Q: The target is a CopG family transcriptional regulator from Streptomyces: MPLSRQDQNRVDLLKKASAHLRETGAPKELADVVDFVMTDEGANFVNRLRWKGAEQENPNLAIRMPLALREEIKAGAQAAGKSLTTQAVAALNAFLDGKYVPFDPKEEDVFRGGPQAMLNIRVNAELRRNADEYGAKLKEDGVLDWAPLTSHVLKAWFVEKFTAHRAE

The starting minibinder is: SDVNLEGMTALDVLEYILDTAIEAAEAENLSPEETADYHREILRAVRRFHELLREEARRRRRRRRRR

Predicted complex (target, then binder):
């Protein structure tokens, strides 16, 4: 069965991740897990896990960030009377409609340093795949010099909407 | 202080492993300390993933025994 463009983009990201783990000297078992999901056996295993989770349809997305930032985002959303789940949907729809262009969070100091925590968001699997695909297309077409993933879009949106850190 | 993996399904933990590894590879100018932090976190998640798989295997065996 041929891979869709969405599947191929994910595979390319996973190949890069596996290579990076090996090049930076990570324990072998880390890259082995990443390599496993790219095999036929691993892909079938992941599909079986997603099938079980698809009775739920909205797998968890764990967004890694400093603990202080997570608490600030949660407090800001609470103060604004906004659900982070509904805001995640709003952010991804705005991104897909071309109405929101995220700043690149990968180099921003606000996402680095201190104890790290996970912001857990349930995101519809199809919406996540569509956002990742569109981000890859923006880079491929030269509109952006980077390919935003769903987690990047959400990091940027939450920082801009619910914190004071993004002052330019 | 640490990322809490409690309450995550095996799929959740696997996606976390993959997403975190991708994020590390996409990051620019990582210090040795930041790289080591990524490695520790991914390793912790890999260990939790395998634990969850072992728990599922035990539940399947018990279900068959209790039928």
């Amino acid at each position: 069965m041929p891979l869709s463009r969405q599947d191929q983009n994910r595979v390319d990201l996973l190949k890069k991740a596996s290579a990076h783990l090996r090049e930076t000297g990570a324990p072998k078992e880390l890259a082995d897990v990443v390599d496993f999901v790219m095999t036929d056996e691993g892909a079938n295993f992941v599909n079986r896990l997603r099938w079980k989770g698809a009775e739920q349809e909205n797998p968890n997305l764990a967004i890694r960030m400093p603990l202080a930032l997570r608490e600030e985002i949660k407090a800001g959303a609470q103060a604004a009377g906004k659900s982070l789940t509904t805001q995640a949907v709003a952010a991804l729809n705005a991104f897909l409609d071309g109405k929101y262009v995220p700043f690149d969070p990968k180099e921003e100091d606000v996402f680095r340093g201190g104890p790290q925590a996970m912001l857990n968001i349930r995101v519809n699997a199809e919406l996540r795949r569509n956002a990742d695909e569109y981000g890859a297309k923006l880079k491929e077409d030269g509109v952006l010099d980077w390919a935003p993933l769903t987690s990047h879009v959400l990091k940027a949106w939450f920082v801009e909407k619910f914190t004071a850190h993004r002052a330019e | 202080s640490d990322v809490n993996l409690e309450g995550m399904t095996a799929l959740d933990v696997l996606e976390y492993i993959l997403d975190t590894a991708i994020e590390a590879a996409e990051a620019e100018n990582l210090s040795p300390e930041e790289t080591a932090d990524y490695h520790r976190e991914i390793l912790r998640a890999v260990r939790r993933f395998h634990e969850l798989l072992r728990e599922e295997a035990r539940r399947r065996r018990r279900r068959r025994r209790r039928r």

A: All structures and binding outcomes here are predictions, with no experimental measurements behind them.

Q: Tighter or looser binding after I22V?

A: Neither, really, in the prediction. In the binder's second helix, isoleucine touches target L13 and L14. The shorter valine reaches only L13, apparently at little cost. The starting design remains the reference.

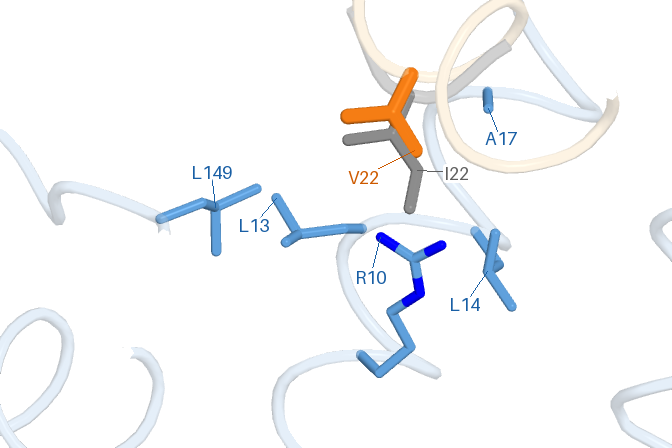
I22V near target L13 and L14, with the old side chain gray, the new one orange and target residues blue. The close-ups each come from a single predicted structure, whose polar contacts are dashed; only those that persist from model to model count as bonds in the text.

Q: Does E26F with E28L weaken or strengthen binding?

A: Neither; predicted binding is steady. Position 26 trades a salt bridge with target K16 for ring contact with L13 and K16. In the following loop, leucine removes a like-charge pairing with target E107 and lies against K106. Gains and losses may cancel, and neither mutation is kept.

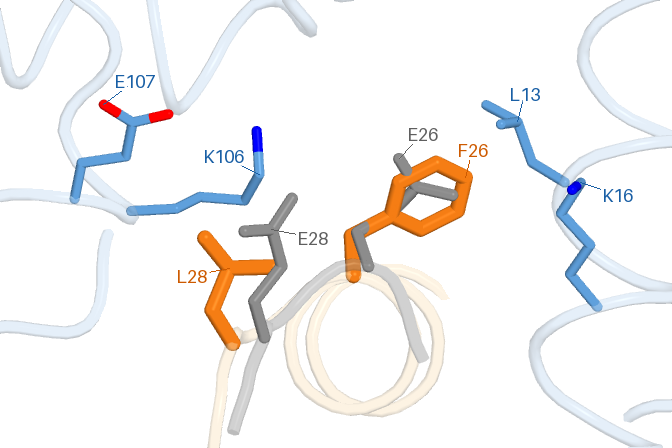
E26F and E28L with target L13, K16, K106 and E107.

Q: My colleague thinks S1G binds more poorly than the reference. Is that true?

A: No, modelled binding is comparable. The terminal serine's backbone hydrogen bond to target Q116 disappears, so it seems dispensable. The reference stands.

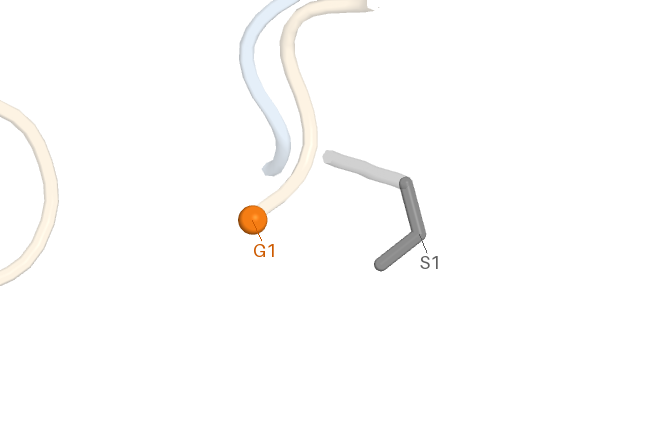
S1G, with the old binder laid onto the new pose and no target residue close enough to draw.

Q: What happens when the binder carries R47Y and L53W?

A: Predicted binding improves, and this becomes the reference. Both sit in the third helix. Tyrosine gives up arginine's salt bridge and only grazes target E29, while tryptophan takes over leucine's contact with target F45. A broader aromatic surface may suit that phenylalanine, but neither mutation can be credited alone.

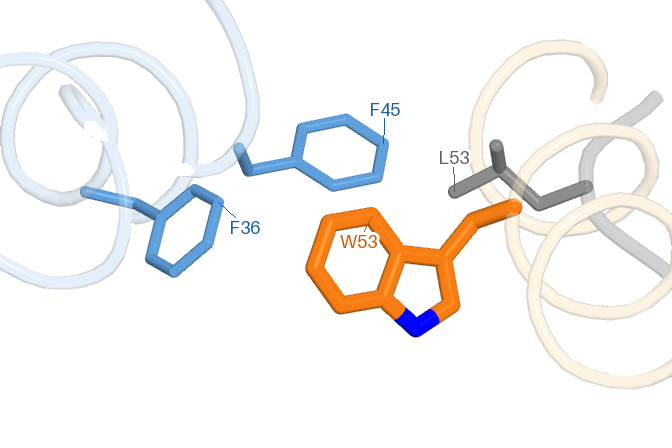
L53W beside target F36 and F45.

Q: Tighter or looser with H39F and R60K?

A: Far looser by prediction, with no reliable placement of the binder, so both are dropped. In the reference, H39 hydrogen-bonds to target T24 and touches A26, while binder R60 sits near the like-charged target R48. Lysine keeps that charge, but phenylalanine cannot make the hydrogen bond, so I suspect H39F, without proof.

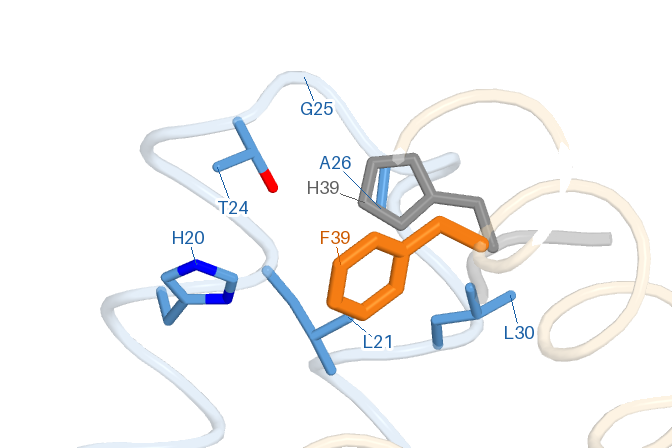
H39F laid onto the earlier design's pose, near target T24 and A26.

Q: Does V46A weaken or strengthen binding?

A: Neither, in the model. Valine rests against target V33, whereas alanine just brushes it and L30. Salt bridges rearrange elsewhere, and this third-helix contact appears forgiving. The reference is unchanged.

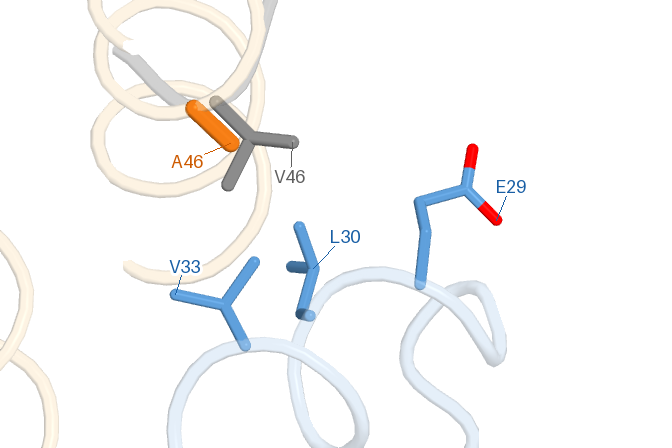
V46A with target E29, L30 and V33.

Q: Would my colleague be right to expect poorer binding from L11N with L30F?

A: Yes, it is predicted to be poorer, and is not kept. Asparagine, early in the second helix, retains leucine's contacts with target L49 and R50. Loop position 30 skims target R112 before and after, but binder E28 loses its backbone hydrogen bond to that arginine. A disturbed loop could be responsible.

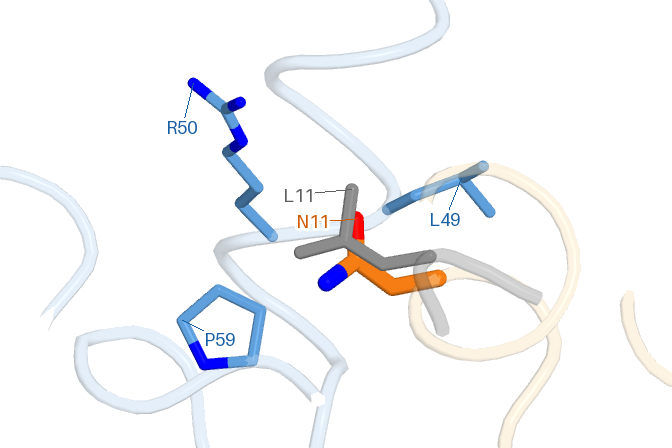
L11N beside target L49, R50 and P59.

Q: What happens with L11A and D19Y?

A: Predicted binding deteriorates, so the reference stays. Alanine keeps contact with target L49 but not R50. Tyrosine reaches target L61 and L149, sacrificing aspartate's salt bridges with R10 and R128. Those arginines plausibly prefer an acid, though the mutations' effects cannot be separated.

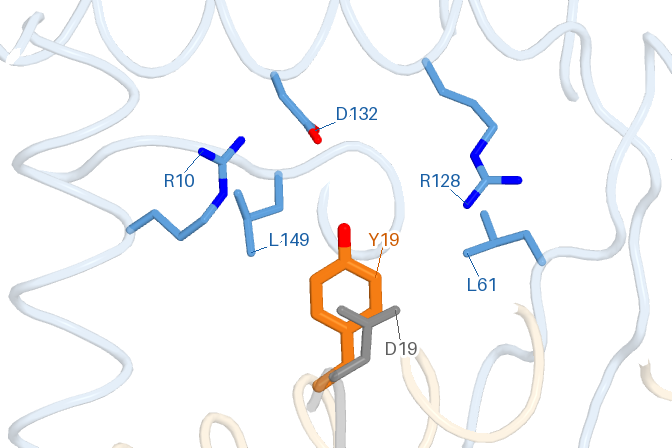
D19Y among target R10, L61, R128 and L149.

Q: Tighter or looser after L11S and V46I?

A: Neither, as modelled, and they are not carried forward. Serine touches target L49 but loses R50, while isoleucine adds target L30 to valine's V33 contact. Either that compensates, or L11 matters less than its partner mutations did in the earlier designs.

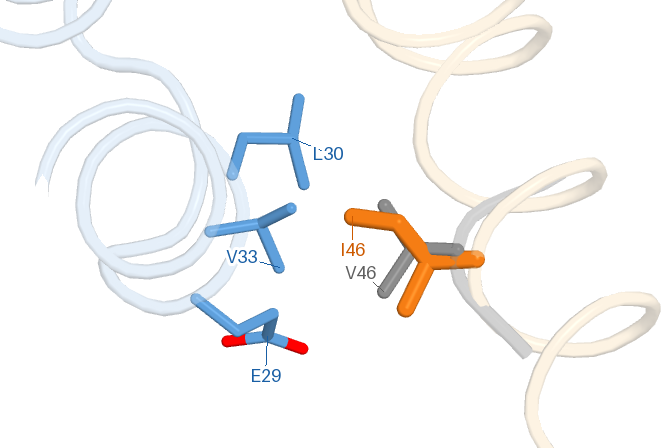
V46I with target E29, L30 and V33.

Q: Does A21L with I42W weaken or strengthen binding?

A: It greatly weakens predicted binding and is discarded. Alanine lightly touches target A17, L21 and V34, and isoleucine meets target L30. Both replacements press against target L21 and L30, while binder L18 loses target V34. Extra bulk from both helices probably crowds this hydrophobic patch.

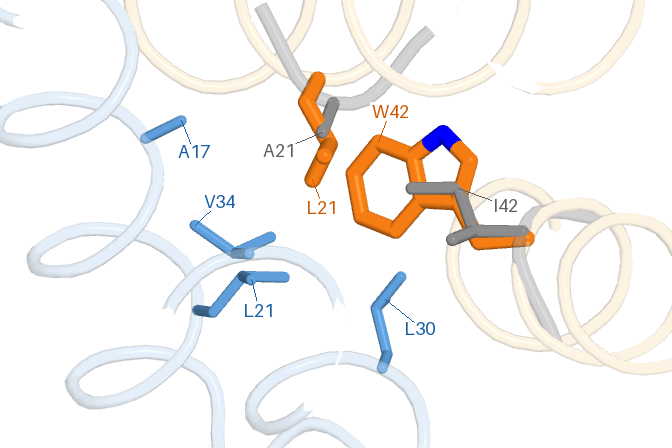
A21L and I42W with target A17, L21, L30 and V34.

Q: Is T20Y with Y47K a poorer binder, as my colleague thinks?

A: Yes, according to the prediction, so the reference holds. Threonine has no stable target contact, whereas tyrosine lies against target R64 and M118. Lysine loses Y47's faint touch on target E29 and forms no salt bridge. Binder E26 and E28 also lose polar contacts, but the cause is unclear.

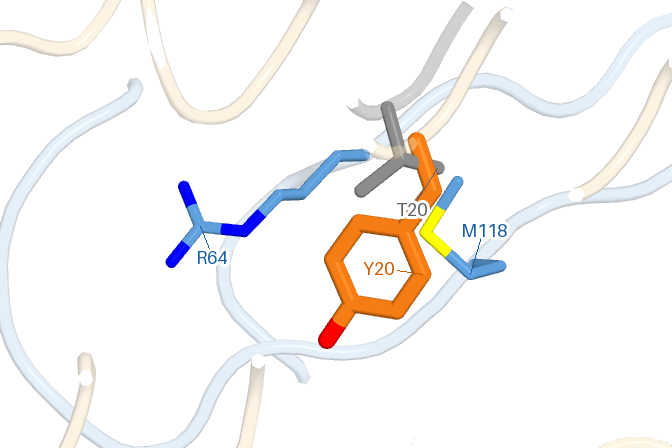
T20Y near target R64 and M118.

Q: What happens with A21G and E23P?

A: Computed binding deteriorates sharply, with no trustworthy pose, and neither is kept. Glycine removes the methyl facing target A17, L21 and V34. Proline removes the glutamate that touches target R64 and pairs with K155. Both residues tend to destabilize helices, so the second helix itself may suffer.

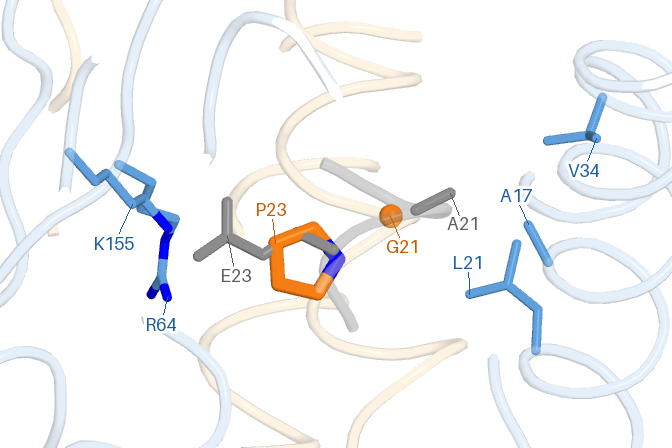
A21G and E23P laid onto the earlier design's pose, near target A17, L21, V34, R64 and K155.

Q: Tighter or looser after D12E?

A: Tighter in the prediction, making this the reference. Like aspartate, glutamate hydrogen-bonds to the backbone of target N60 and pairs with R122. Elsewhere, binder E23 and Y38 gain polar contacts with target R64, while binder D2 and E26 lose salt bridges. The longer side chain may let the helix settle more favorably while keeping its partners.

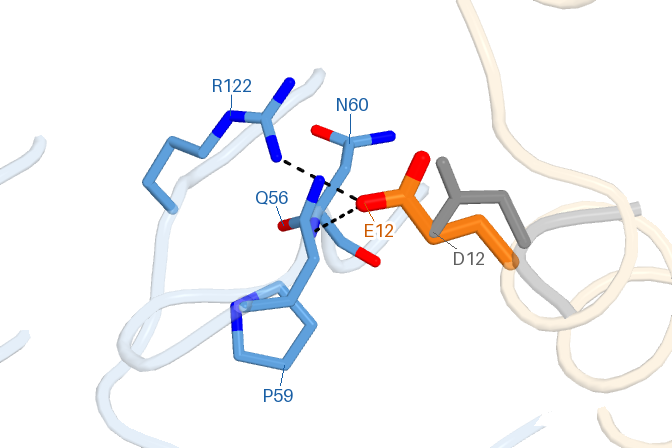
D12E with target Q56, P59, N60 and R122.

Q: Does L14W with I17W weaken or strengthen binding?

A: It weakens modelled binding severely, so both are dropped. Position 14 keeps target V37 and adds V46. Position 17 goes from brushing target V33 to contacting L14, V34 and V37. Binder L18 again loses target V34, suggesting that the large rings disrupt an already snug fit.

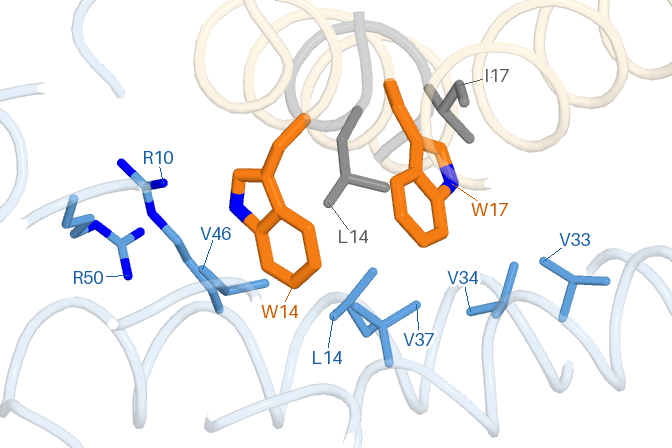
L14W and I17W among target L14, V33, V34, V37 and V46.

Q: My colleague expects poorer binding from A24M with T35I. Do you agree?

A: No, predicted binding is comparable, and the reference stays. Alanine hardly reaches target H20, whereas methionine lies against H20 and T24. Isoleucine keeps threonine's contact with target T24, so the hydroxyl at binder position 35 seems unnecessary.

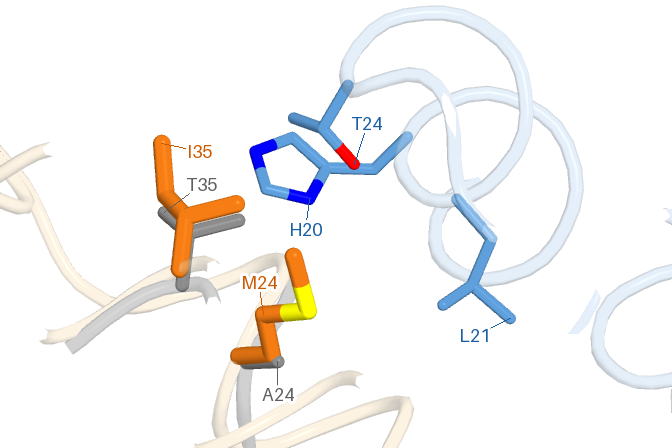
A24M and T35I with target H20, L21 and T24.

Q: What happens with A24M alone?

A: Binding probably stays level in the model, so it is not adopted. Methionine again reaches target H20 and T24. This spot seems to have room without rewarding bulk, and T35I evidently made little difference alongside it.

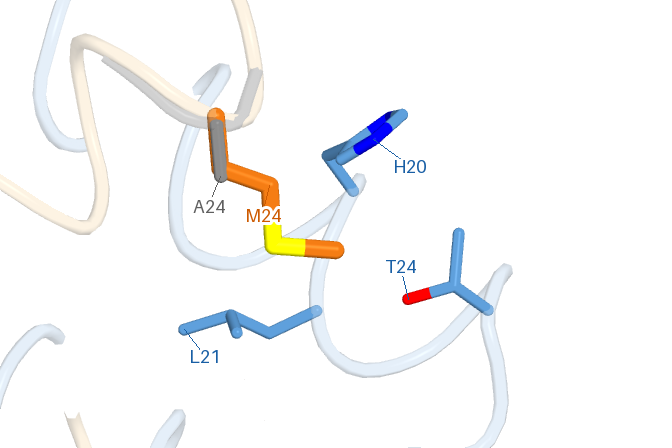
A24M beside target H20, L21 and T24.

Q: Tighter or looser with S1D and L30K?

A: Looser, by prediction, and neither is kept. Aspartate gives the unengaged terminus a salt bridge to target R70. Lysine loses leucine's light touch on target H20 and stays near R112, which loses its hydrogen bonds to the backbone of binder E28 and N29. A positive charge there may unsettle the loop.

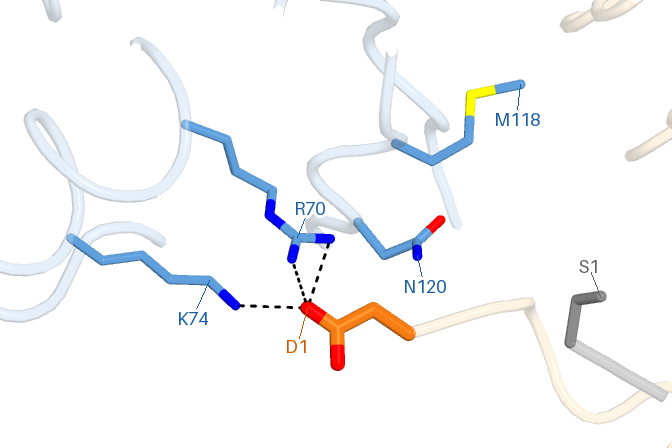
S1D, with the old binder laid onto the new pose, near target R70 and K74.

Q: Does E15Y with F49L weaken or strengthen binding?

A: Predicted binding weakens greatly, so the reference stands. Tyrosine replaces glutamate's salt bridges to target R10 and R50 with a hydrogen bond to R50. Leucine loses phenylalanine's hold on target F45 and L49. Either loss could explain the drop.

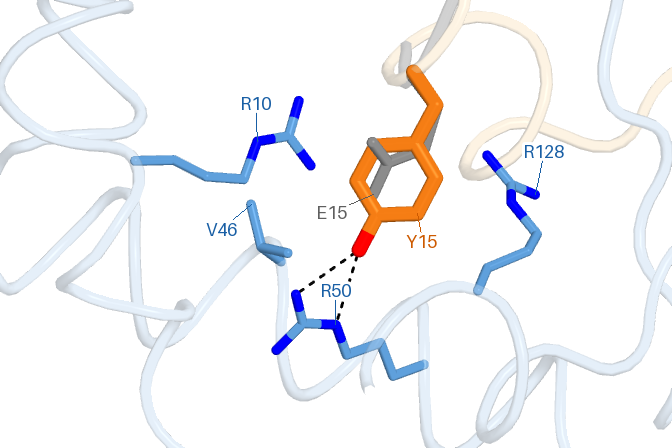
E15Y among target R10, V46, R50 and R128.

Q: Does E12L with L30A bind more poorly, as my colleague suspects?

A: Yes, in the prediction, and it is not kept. Leucine loses glutamate's bonds to target N60 and R122, and alanine loses the slight contacts with target H20 and R112. Binder E28 loses its hydrogen bond to R112, as in every design altering binder L30, so both mutations may contribute.

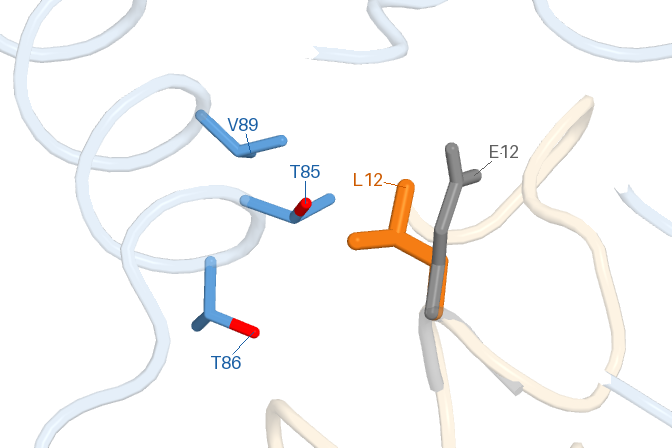
E12L, with the old binder laid onto the new pose, near target T85, T86 and V89.

Q: Which design is best overall?

A: The one carrying D12E, R47Y and L53W. It has a confidently modelled interface and is predicted to bind far better than the start: SDVNLEGMTALEVLEYILDTAIEAAEAENLSPEETADYHREILRAVYRFHELWREEARRRRRRRRRR

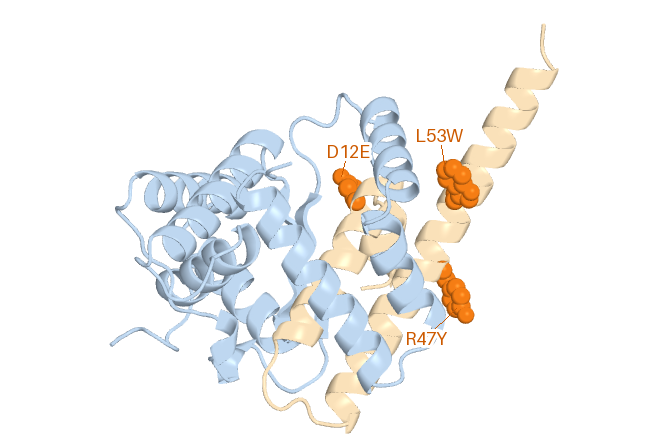
The final complex, with the target pale blue, the binder pale orange and side chains that differ from the start as orange spheres.

Q: What does this target want from a binder?

A: The predictions favor acids along the second helix: binder E12 for target N60 and R122, E15 for R10 and R50, D19 for R10 and R128, and E23 for R64 and K155. Glutamate is preferred over aspartate at 12. Beside these, modestly sized hydrophobic residues at binder positions 14, 17, 18, 21 and 42 fit the target's nonpolar surface around L14, L21, L30, V34 and V37.

On the third helix, they favor a hydrogen-bonding H39 for target T24, aromatic F49 and W53 for target F45, and Y47, which arrived with W53. Binder L30 seems worth keeping to support the loop against target R112, while positions 1, 22, 24, 35 and 46 tolerate the substitutions tried.

They argue against crowding the hydrophobic patch, neutralizing those acids, or putting glycine and proline in the second helix. Those warnings come from paired mutations, so the blame on any single position remains an inference.